# An antibody Fv against a QLRG family DNA packaging protein

The binder covered a largely helical surface of its target, a QLRG family DNA packaging protein from Negativicutes. Charged side chains lay beside a hydrophobic patch, bordered by a polar loop.

Target sequence: MILEELKNYLRTDSNEDDPLIERLAEIADSYIRNSVSNYDEKMKNSDFVKLSDMAKLAIVAELYENRNDTKQQDYSFTIRSIIEQLKWSY

Starting Fv: VH: QVQLVQSGAEVKKPGASVKVSCKASGYTFTDYGIHWVRQAPGQGLEWMGRIRPYDGDTKYAPRLQDRVTMTRDTSTSTVYMELSSLRSEDTAVYYCARDNENYDYALAVWGQGTTVTVSS VL: DVVMTQSPLSLPVTLGQPASISCKSSQSLYLYHLGNFLNWFQQRPGQSPRRLIYKASNRASGVPDRFSGSGSGTDFTLKISRVEAEDVGVYYCMQDLYYPFTFGQGTRLEIK

Co-folded model of the target and the binder:
């Protein structure tokens, strides 16, 4: 997933946050990989890839949209549900 | 246990290149990033860049990006850092370090260091 | 680049006494959900650096509980409650939120 795809999803056309957005994408990728056993094997399934990409975008969007919020809390129900599907469905 | 073992010391002349290896063991090589950090004699630490072994993606410090190349070989669980057009100020100990699994990319495990000396 | 400023740069301490090292960043290191992207490393003479603290306040595995980290945003502190002889070395803060990752200048801790 490339920076321009992330920026289109986030609806930002400024370059000011590009380093942050790239960093958030790395964080999201690491989170998903570490949340799911046998990730590399599951990535051979195209449905898993699509769901994993959707999870990545959702995590980046939540982190970016709430970047100024100091409250520590868990990810939204939607993100958690997708992660559970990635863990157990493939 | 997680281990990073680096190649041995190098002595180079200005203008040459050096390639330092970092062999990982004790964990799934493709799950974590590898960073390179250098330390000139008597000086502090400088982050040089990182590579993701999963896809080979790299980020380099802007000061070095024209001269540094990081690669990996997943079949040997080894990362390489090559620095070209060497200058005397590149004399340093070069460390590889692995990030951790807590989303913070902290340099959790360090190699033993590789001394690179650049002298005419 | 995010500038990391440590003080003091030299810290002589009597055995058994507390020590405190300050680190200030030129930008906030806090992210929602994830906390502060601030780490502390110890480098003993002749050794590779060793991570002491991650996310500003979490001790790394195997690090004695006399080490603690605190702070948020731009101001961070490493404390050693009772300095031991093995604590001699240089201490670095590092931010890992923004590329390039950057270190403070280091604080040399010595026993007086």
């Amino acid at each position: 997933m490339i920076l321009e795809e992330l920026k289109n999803y986030l609806r930002t056309d400024s370059n000011e946050d590009d380093p942050l957005i790239e960093r958030l994408a790395e964080i999201a990728d690491s989170y998903i990989r570490n949340s799911v056993s046998n990730y590399d094997e599951k990535m051979k399934n195209s449905d898993f890839v699509k769901l994993s990409d959707m999870a990545k975008l959702a995590i980046v969007a939540e982190l970016y949209e709430n970047r100024n919020d100091t409250k520590q809390q868990d990810y939204s129900f939607t993100i958690r549900s997708i992660i559970e599907q990635l863990k157990w469905s493939y | 246990q997680v281990q990073l073992v680096q190649s041995g010391a190098e002595v180079k002349k200005p203008g040459a290149s050096v390639k330092v290896s970092c062999k990982a063991s004790g964990y799934t090589f493709t799950d974590y990033g590898i960073h390179w950090v250098r330390q000139a004699p008597g000086q502090g630490l400088e982050w040089m860049g990182r590579i993701r072994p999963y896809d080979g993606d790299t980020k380099y410090a802007p000061r070095l990006q024209d001269r540094v190349t990081m690669t990996r070989d997943t079949s040997t669980s080894t990362v390489y850092m090559e620095l070209s057009s060497l200058r005397s100020e590149d004399t340093a100990v070069y460390y590889c370090a692995r990030d951790n699994e807590n989303y913070d990319y902290a340099l959790a495990v360090w190699g033993q260091g590789t001394t690179v000396t650049v002298s005419s | 680049d995010v500038v990391m400023t440590q003080s003091p740069l030299s810290l002589p301490v009597t055995l058994g006494q507390p020590a405190s090292i300050s680190c200030k960043s030129s930008q906030s290191l806090y992210l929602y959900h994830l906390g502060n992207f601030l780490n502390w490393f110890q480098q003993r003479p002749g050794q590779s650096p060793r991570r002491l603290i991650y996310k500003a306040s979490n001790r790394a595995s195997g690090v004695p509980d006399r080490f603690s980290g605190s702070g948020s945003g731009t101001d961070f502190t490493l404390k050693i409650s009772r300095v031991e002889a093995e604590d001699v070395g240089v201490y670095y803060c590092m931010q890992d939120l923004y590329y390039p990752f950057t270190f403070g200048q280091g604080t040399r801790l010595e026993i007086k």

The structures and effects described here were predicted by computation, and none was tested experimentally. Binder residues are labelled HC (heavy chain) or LC (light chain), and unlabelled residues belong to the target. Numbering is sequential along each chain.

## The helix from P19 to S35

The HC Y103F variant was predicted to bind about as strongly as the starting design. In CDR-H3, the tyrosine had rested against I27 and Y31. Phenylalanine retained only Y31, and HC Y105 lost its contact with R23. The hydroxyl apparently mattered little, and the starting design was kept.

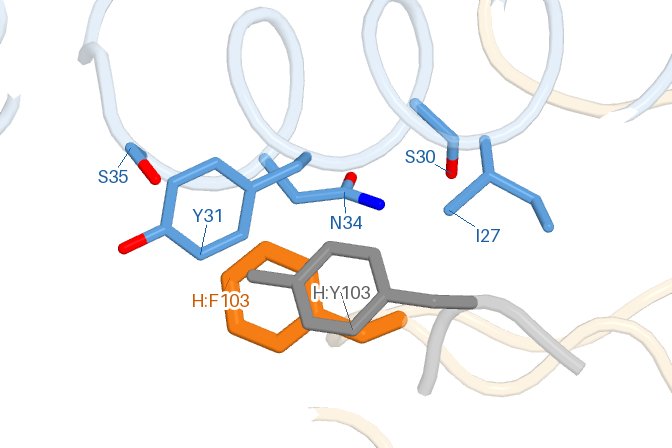
HC Y103F near I27 and Y31, with the old side chain in gray, the new one in orange and target residues in blue. Throughout, dashed lines are the polar contacts of just the one model drawn; the discussion ignores those that don't recur across predictions.

Relative to the starting design, LC Y99K left the predicted association essentially unaltered. This CDR-L3 tyrosine had packed against R23 and E26 and hydrogen-bonded to the latter. Lysine formed a salt bridge with E26 but brought positive charge near R23, which lost its contact with LC F101. Gain and cost may have cancelled.

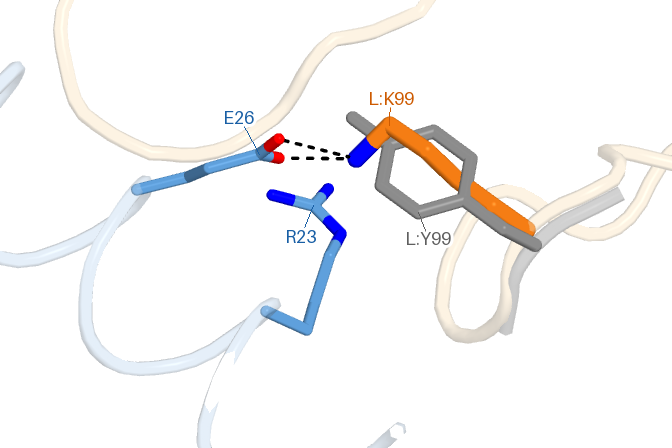
LC Y99K beside R23 and E26.

The HC R52N variant's modelled engagement with the target remained steady. The CDR-H2 arginine had only grazed E26 and D29, so little seemed lost when asparagine made no lasting contact. Elsewhere, LC Y30 gained a hydrogen bond to the D69 backbone.

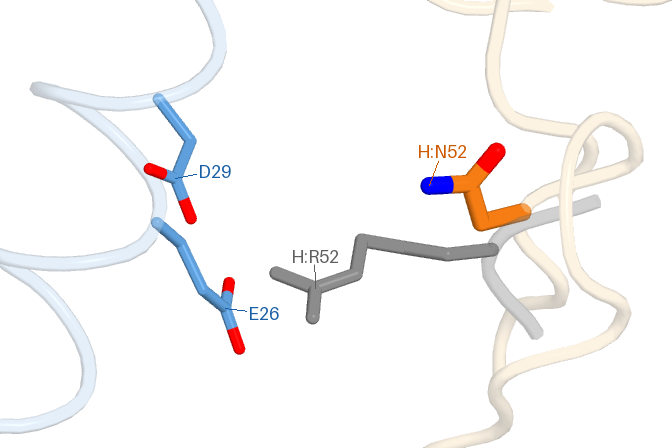
HC R52N with E26 and D29.

The variant combining HC Y105L and LC Y99R was expected to bind about as well as the starting design, which stayed in place. HC Y105 had packed against R23 and hydrogen-bonded to the E26 backbone, whereas leucine merely brushed R23. The new LC arginine exchanged ring packing for salt bridges with E22 and E26, but sat near the like-charged R23, and HC K59 lost its own bridge to E22. Added charge seemed to redistribute interactions without net benefit.

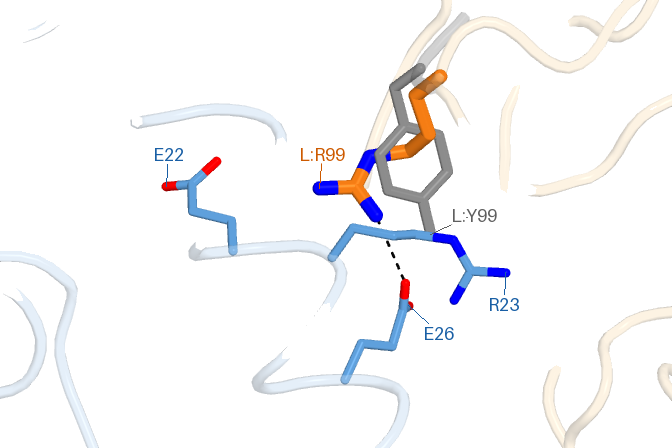
LC Y99R among E22, R23 and E26.

## The polar loop and neighbouring helices

Relative to the starting design, LC Y32N with LC H33L strengthened the predicted association. In CDR-L1, the tyrosine had lain against N66, R67 and D69. Asparagine still packed against R67 and D69 and added hydrogen bonds to the backbones of N66 and Q72. Leucine gave up histidine's packing and hydrogen bond at Q73, kept L63, D74 and Y75, and reached E62 and Q72.

A short amide suits exposed backbone, and leucine suits the nonpolar surfaces of L63 and Y75, so either substitution could have helped. Both were carried forward in the best design so far.

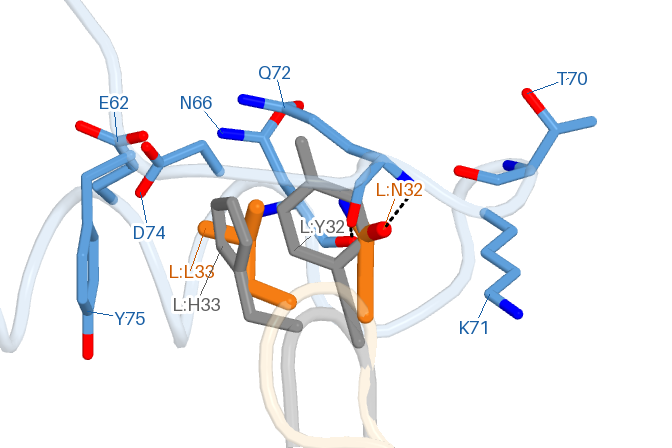
LC Y32N and LC H33L with E62, N66, Q72, D74 and Y75.

With HC R52I and LC Y30F, computed engagement faded. In the best design so far, HC R52 formed a salt bridge with D29, and isoleucine offered no stable contact in its place. Phenylalanine, like the tyrosine before it, only skimmed the polar loop, while LC L31 lost L20. The missing bridge was a plausible cause, since the earlier, harmless replacement of HC R52 had broken no such bridge, but the paired substitutions left this uncertain.

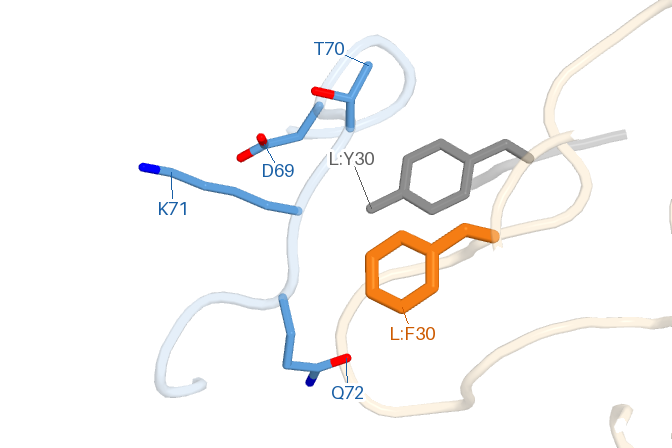
LC Y30F alongside D69, T70, K71 and Q72.

The variant carrying HC T30I and LC L97V was predicted to bind less strongly. In CDR-H1, the backbone of HC T30 had hydrogen-bonded to R33, and this bond disappeared with isoleucine. In CDR-L3, valine preserved leucine's backbone hydrogen bond to R23. LC Y30 gained packing against Q72, but LC N32 lost its bond to the N66 backbone. Neither substitution could be blamed alone.

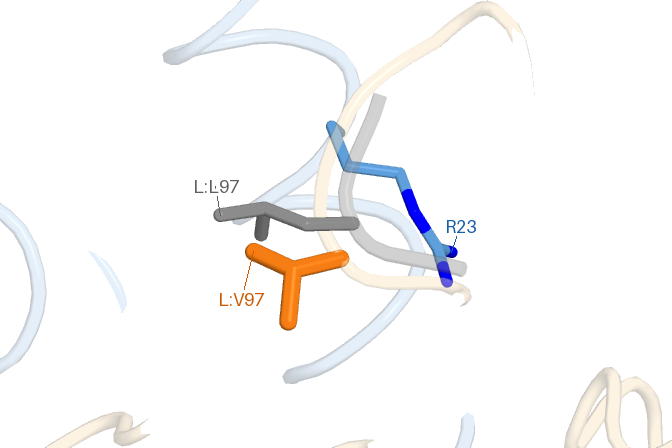
LC L97V next to R23.

Compared with the best design so far, LC N32E weakened the modelled association. Glutamate lay against N66 but lost asparagine's hydrogen bonds to the N66 and Q72 backbones and its packing against R67 and D69. HC Y54 also parted from R33, and LC L31 from L20. A carboxylate cannot donate hydrogen bonds as an amide does, and its charge probably suited this acidic loop poorly.

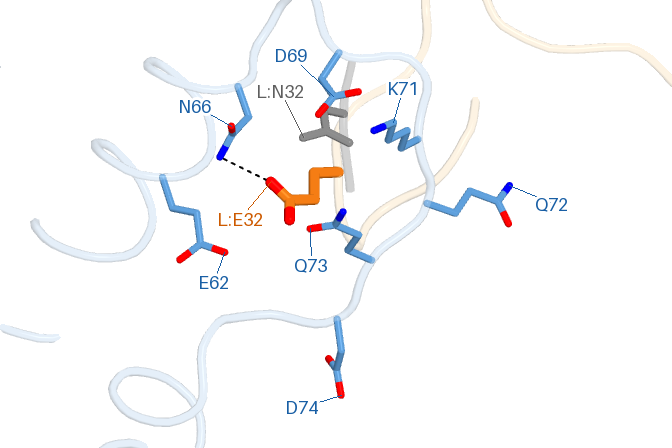
LC N32E amid E62, N66, D69, Q72 and D74.

## The surface around I27 and Y31

The LC F37Y variant's predicted engagement diminished. Phenylalanine had packed against I27, which tyrosine scarcely reached. HC N102 gained contact with N34 and LC L31 with L24, but HC Y103 lost Y31, LC L31 lost L20, and LC N32 lost its bond to the N66 backbone. The added hydroxyl may have been hard to accommodate beside a nonpolar side chain, shifting the surrounding interface.

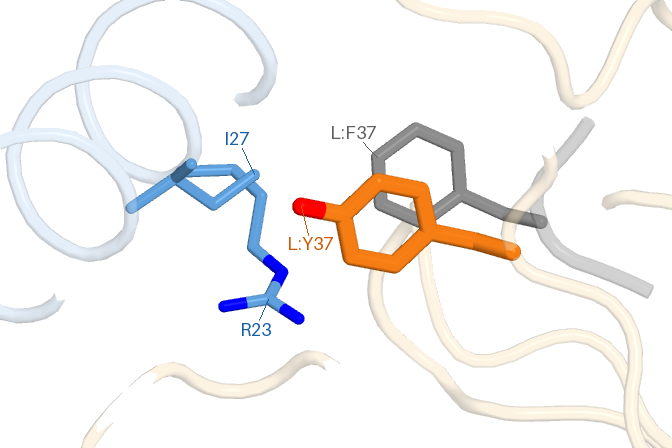
LC F37Y near R23 and I27.

The HC N102S variant was expected to bind about as strongly as the best design so far. The CDR-H3 asparagine had no persistent partner, while serine hydrogen-bonded to S30 through its own backbone. That bond brought no evident advantage, and the substitution was not kept.

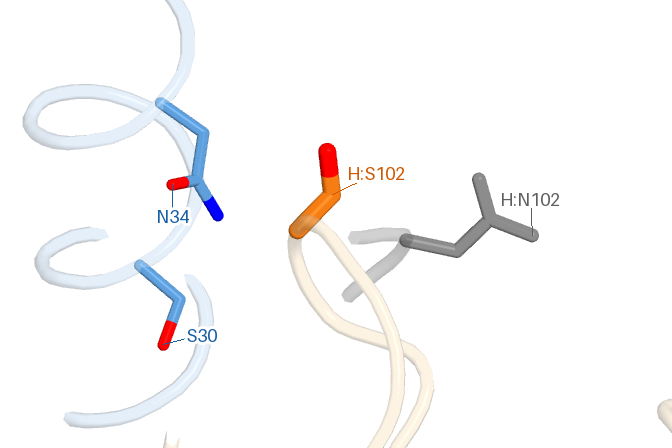
HC N102S with S30 and N34.

Relative to the best design so far, HC Y103W with LC L97E greatly weakened the predicted association. Previously, HC Y103 had rested on Y31 and the LC L97 backbone had hydrogen-bonded to R23. The variant could not be placed reliably on the target, so there were no new contacts to interpret. Tryptophan's bulk, glutamate's charge or both might have been responsible.

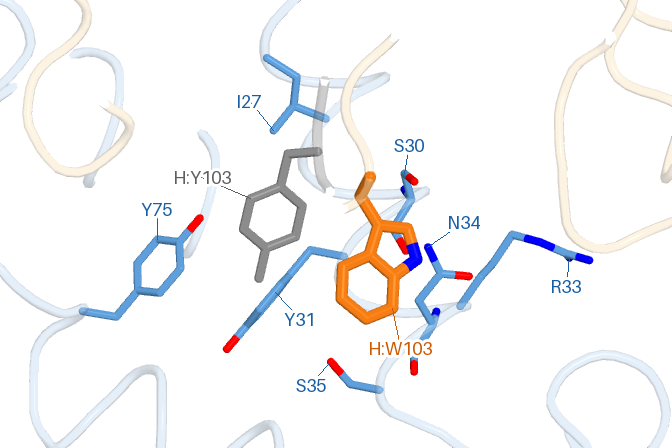
HC Y103W laid onto the earlier design's pose, with I27, S30, Y31 and N34.

The LC L34Y variant's computed engagement intensified. The CDR-L1 tyrosine kept leucine's contacts with I27 and L63, and added both packing and a hydrogen bond with Y75. LC L31 exchanged L20 for L24 and R67, and LC N32 gained a hydrogen bond to Q72, although HC Y103 lost Y31 and LC L33 lost E62. The larger ring probably spanned the hydrophobic patch more fully while finding a polar partner. This substitution joined the best design so far.

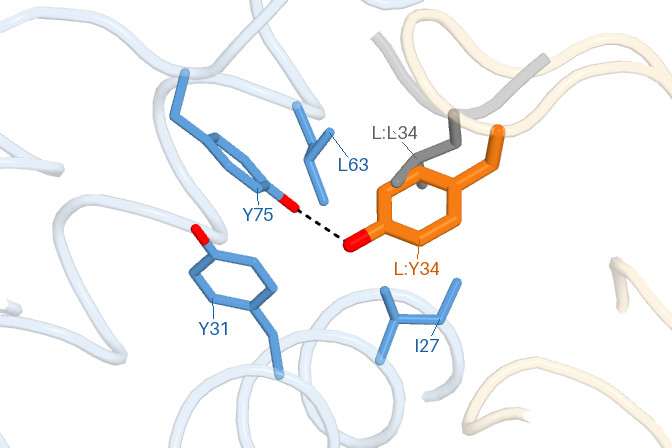
LC L34Y with I27, Y31, L63 and Y75.

The variant combining LC Y30L and LC Y34A was predicted to bind far less strongly. LC Y30 had packed against N68 and T70 and hydrogen-bonded to the D69 backbone, whereas leucine only brushed T70 and Q72. Alanine hardly reached I27, L63 or Y75 and lost the hydrogen bond to Y75. LC N32 also lost its hold on R67 and the N66 backbone.

HC D104 gained a hydrogen bond to S30 and LC L31 met L63, but HC D31 approached the like-charged D40. Removing both rings probably loosened CDR-L1 as a whole, though their separate shares were unknown.

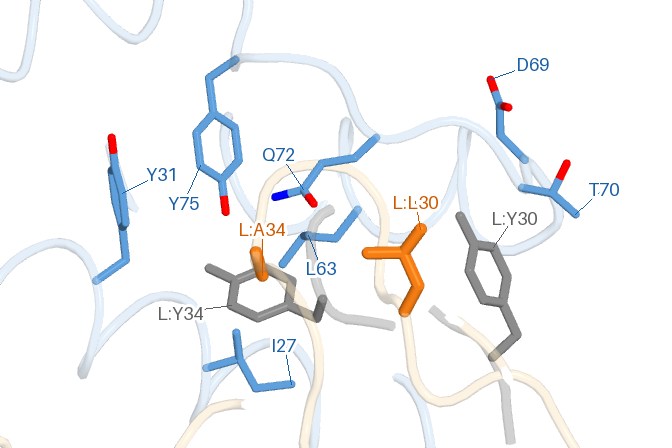
LC Y34A and LC Y30L with I27, L63, D69, T70 and Y75.

## CDR-L3 against L20, R23 and E26

Relative to the best design so far, LC Y99H strengthened the modelled association and was carried forward. Like tyrosine, histidine packed against R23 and E26 and hydrogen-bonded to E26. Elsewhere, the HC E101 backbone gained a hydrogen bond to N34. A compact polar ring may have fitted between these opposite charges better than tyrosine, lysine or arginine, but the unchanged local contacts did not explain the gain.

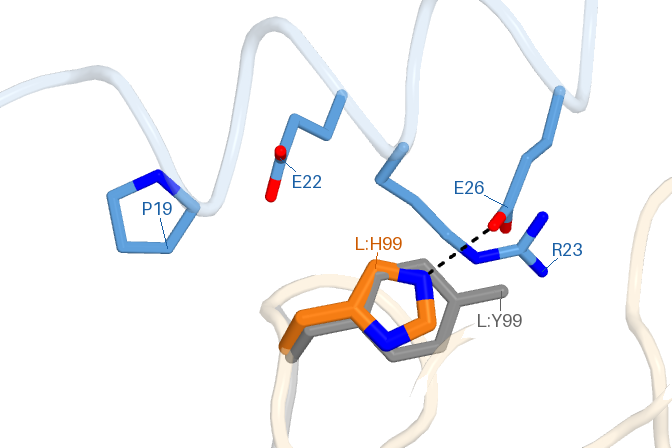
LC Y99H beside P19, E22, R23 and E26.

With LC L97E alone, predicted engagement fell sharply. Leucine had rested against L20, and the glutamate variant had no dependable placement on the target. Putting a charge against a hydrophobic side chain was the likely cost. This suggested that glutamate could also have accounted for the earlier loss alongside HC Y103W, leaving tryptophan's own effect unknown.

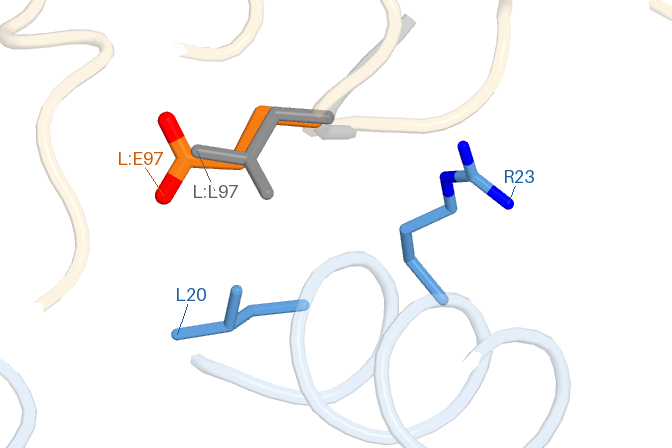
LC L97E with L20 and R23.

## The interface as a whole

The best design overall carried LC Y32N, LC H33L, LC L34Y and LC Y99H, and was predicted to bind far better than the starting design, with a confidently modelled interface.

Final Fv: VH: QVQLVQSGAEVKKPGASVKVSCKASGYTFTDYGIHWVRQAPGQGLEWMGRIRPYDGDTKYAPRLQDRVTMTRDTSTSTVYMELSSLRSEDTAVYYCARDNENYDYALAVWGQGTTVTVSS VL: DVVMTQSPLSLPVTLGQPASISCKSSQSLYLNLYGNFLNWFQQRPGQSPRRLIYKASNRASGVPDRFSGSGSGTDFTLKISRVEAEDVGVYYCMQDLYHPFTFGQGTRLEIK

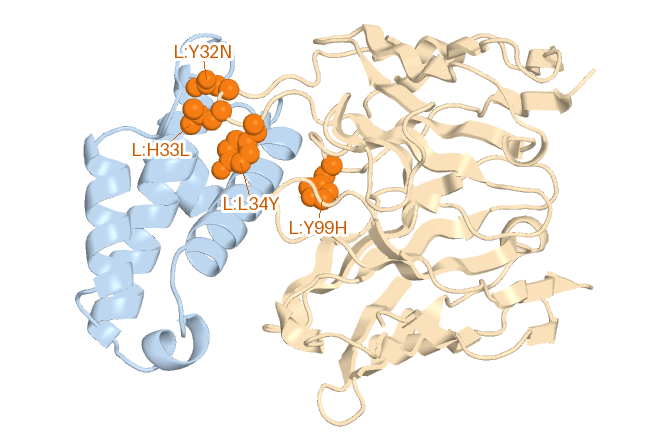
The final complex, with the target in pale blue, the binder in pale orange and side chains that differ from the start as orange spheres.

The predictions favored a binder whose CDR-L1 joined the target's hydrophobic patch to its polar loop. That meant a short amide at LC 32 for backbone hydrogen bonds, paired with leucine at LC 33, a tyrosine at LC 34 reaching I27, L63 and Y75, and phenylalanine at LC 37 against I27. In CDR-L3, they favored leucine at LC 97 beside L20 and a small hydrogen-bonding ring at LC 99 against R23 and E26. The heavy chain supplied salt bridges from HC R50, HC R52 and HC K59 to E26, D29 and E22 respectively, and either tyrosine or phenylalanine served at HC 103.

The predictions argued against glutamate at LC 32 and especially LC 97, a hydroxyl on the ring at LC 37, and shrinking LC 30 and LC 34 together. Extra positive charge at LC 99 offered no predicted gain, probably because reaching E26 also meant approaching R23.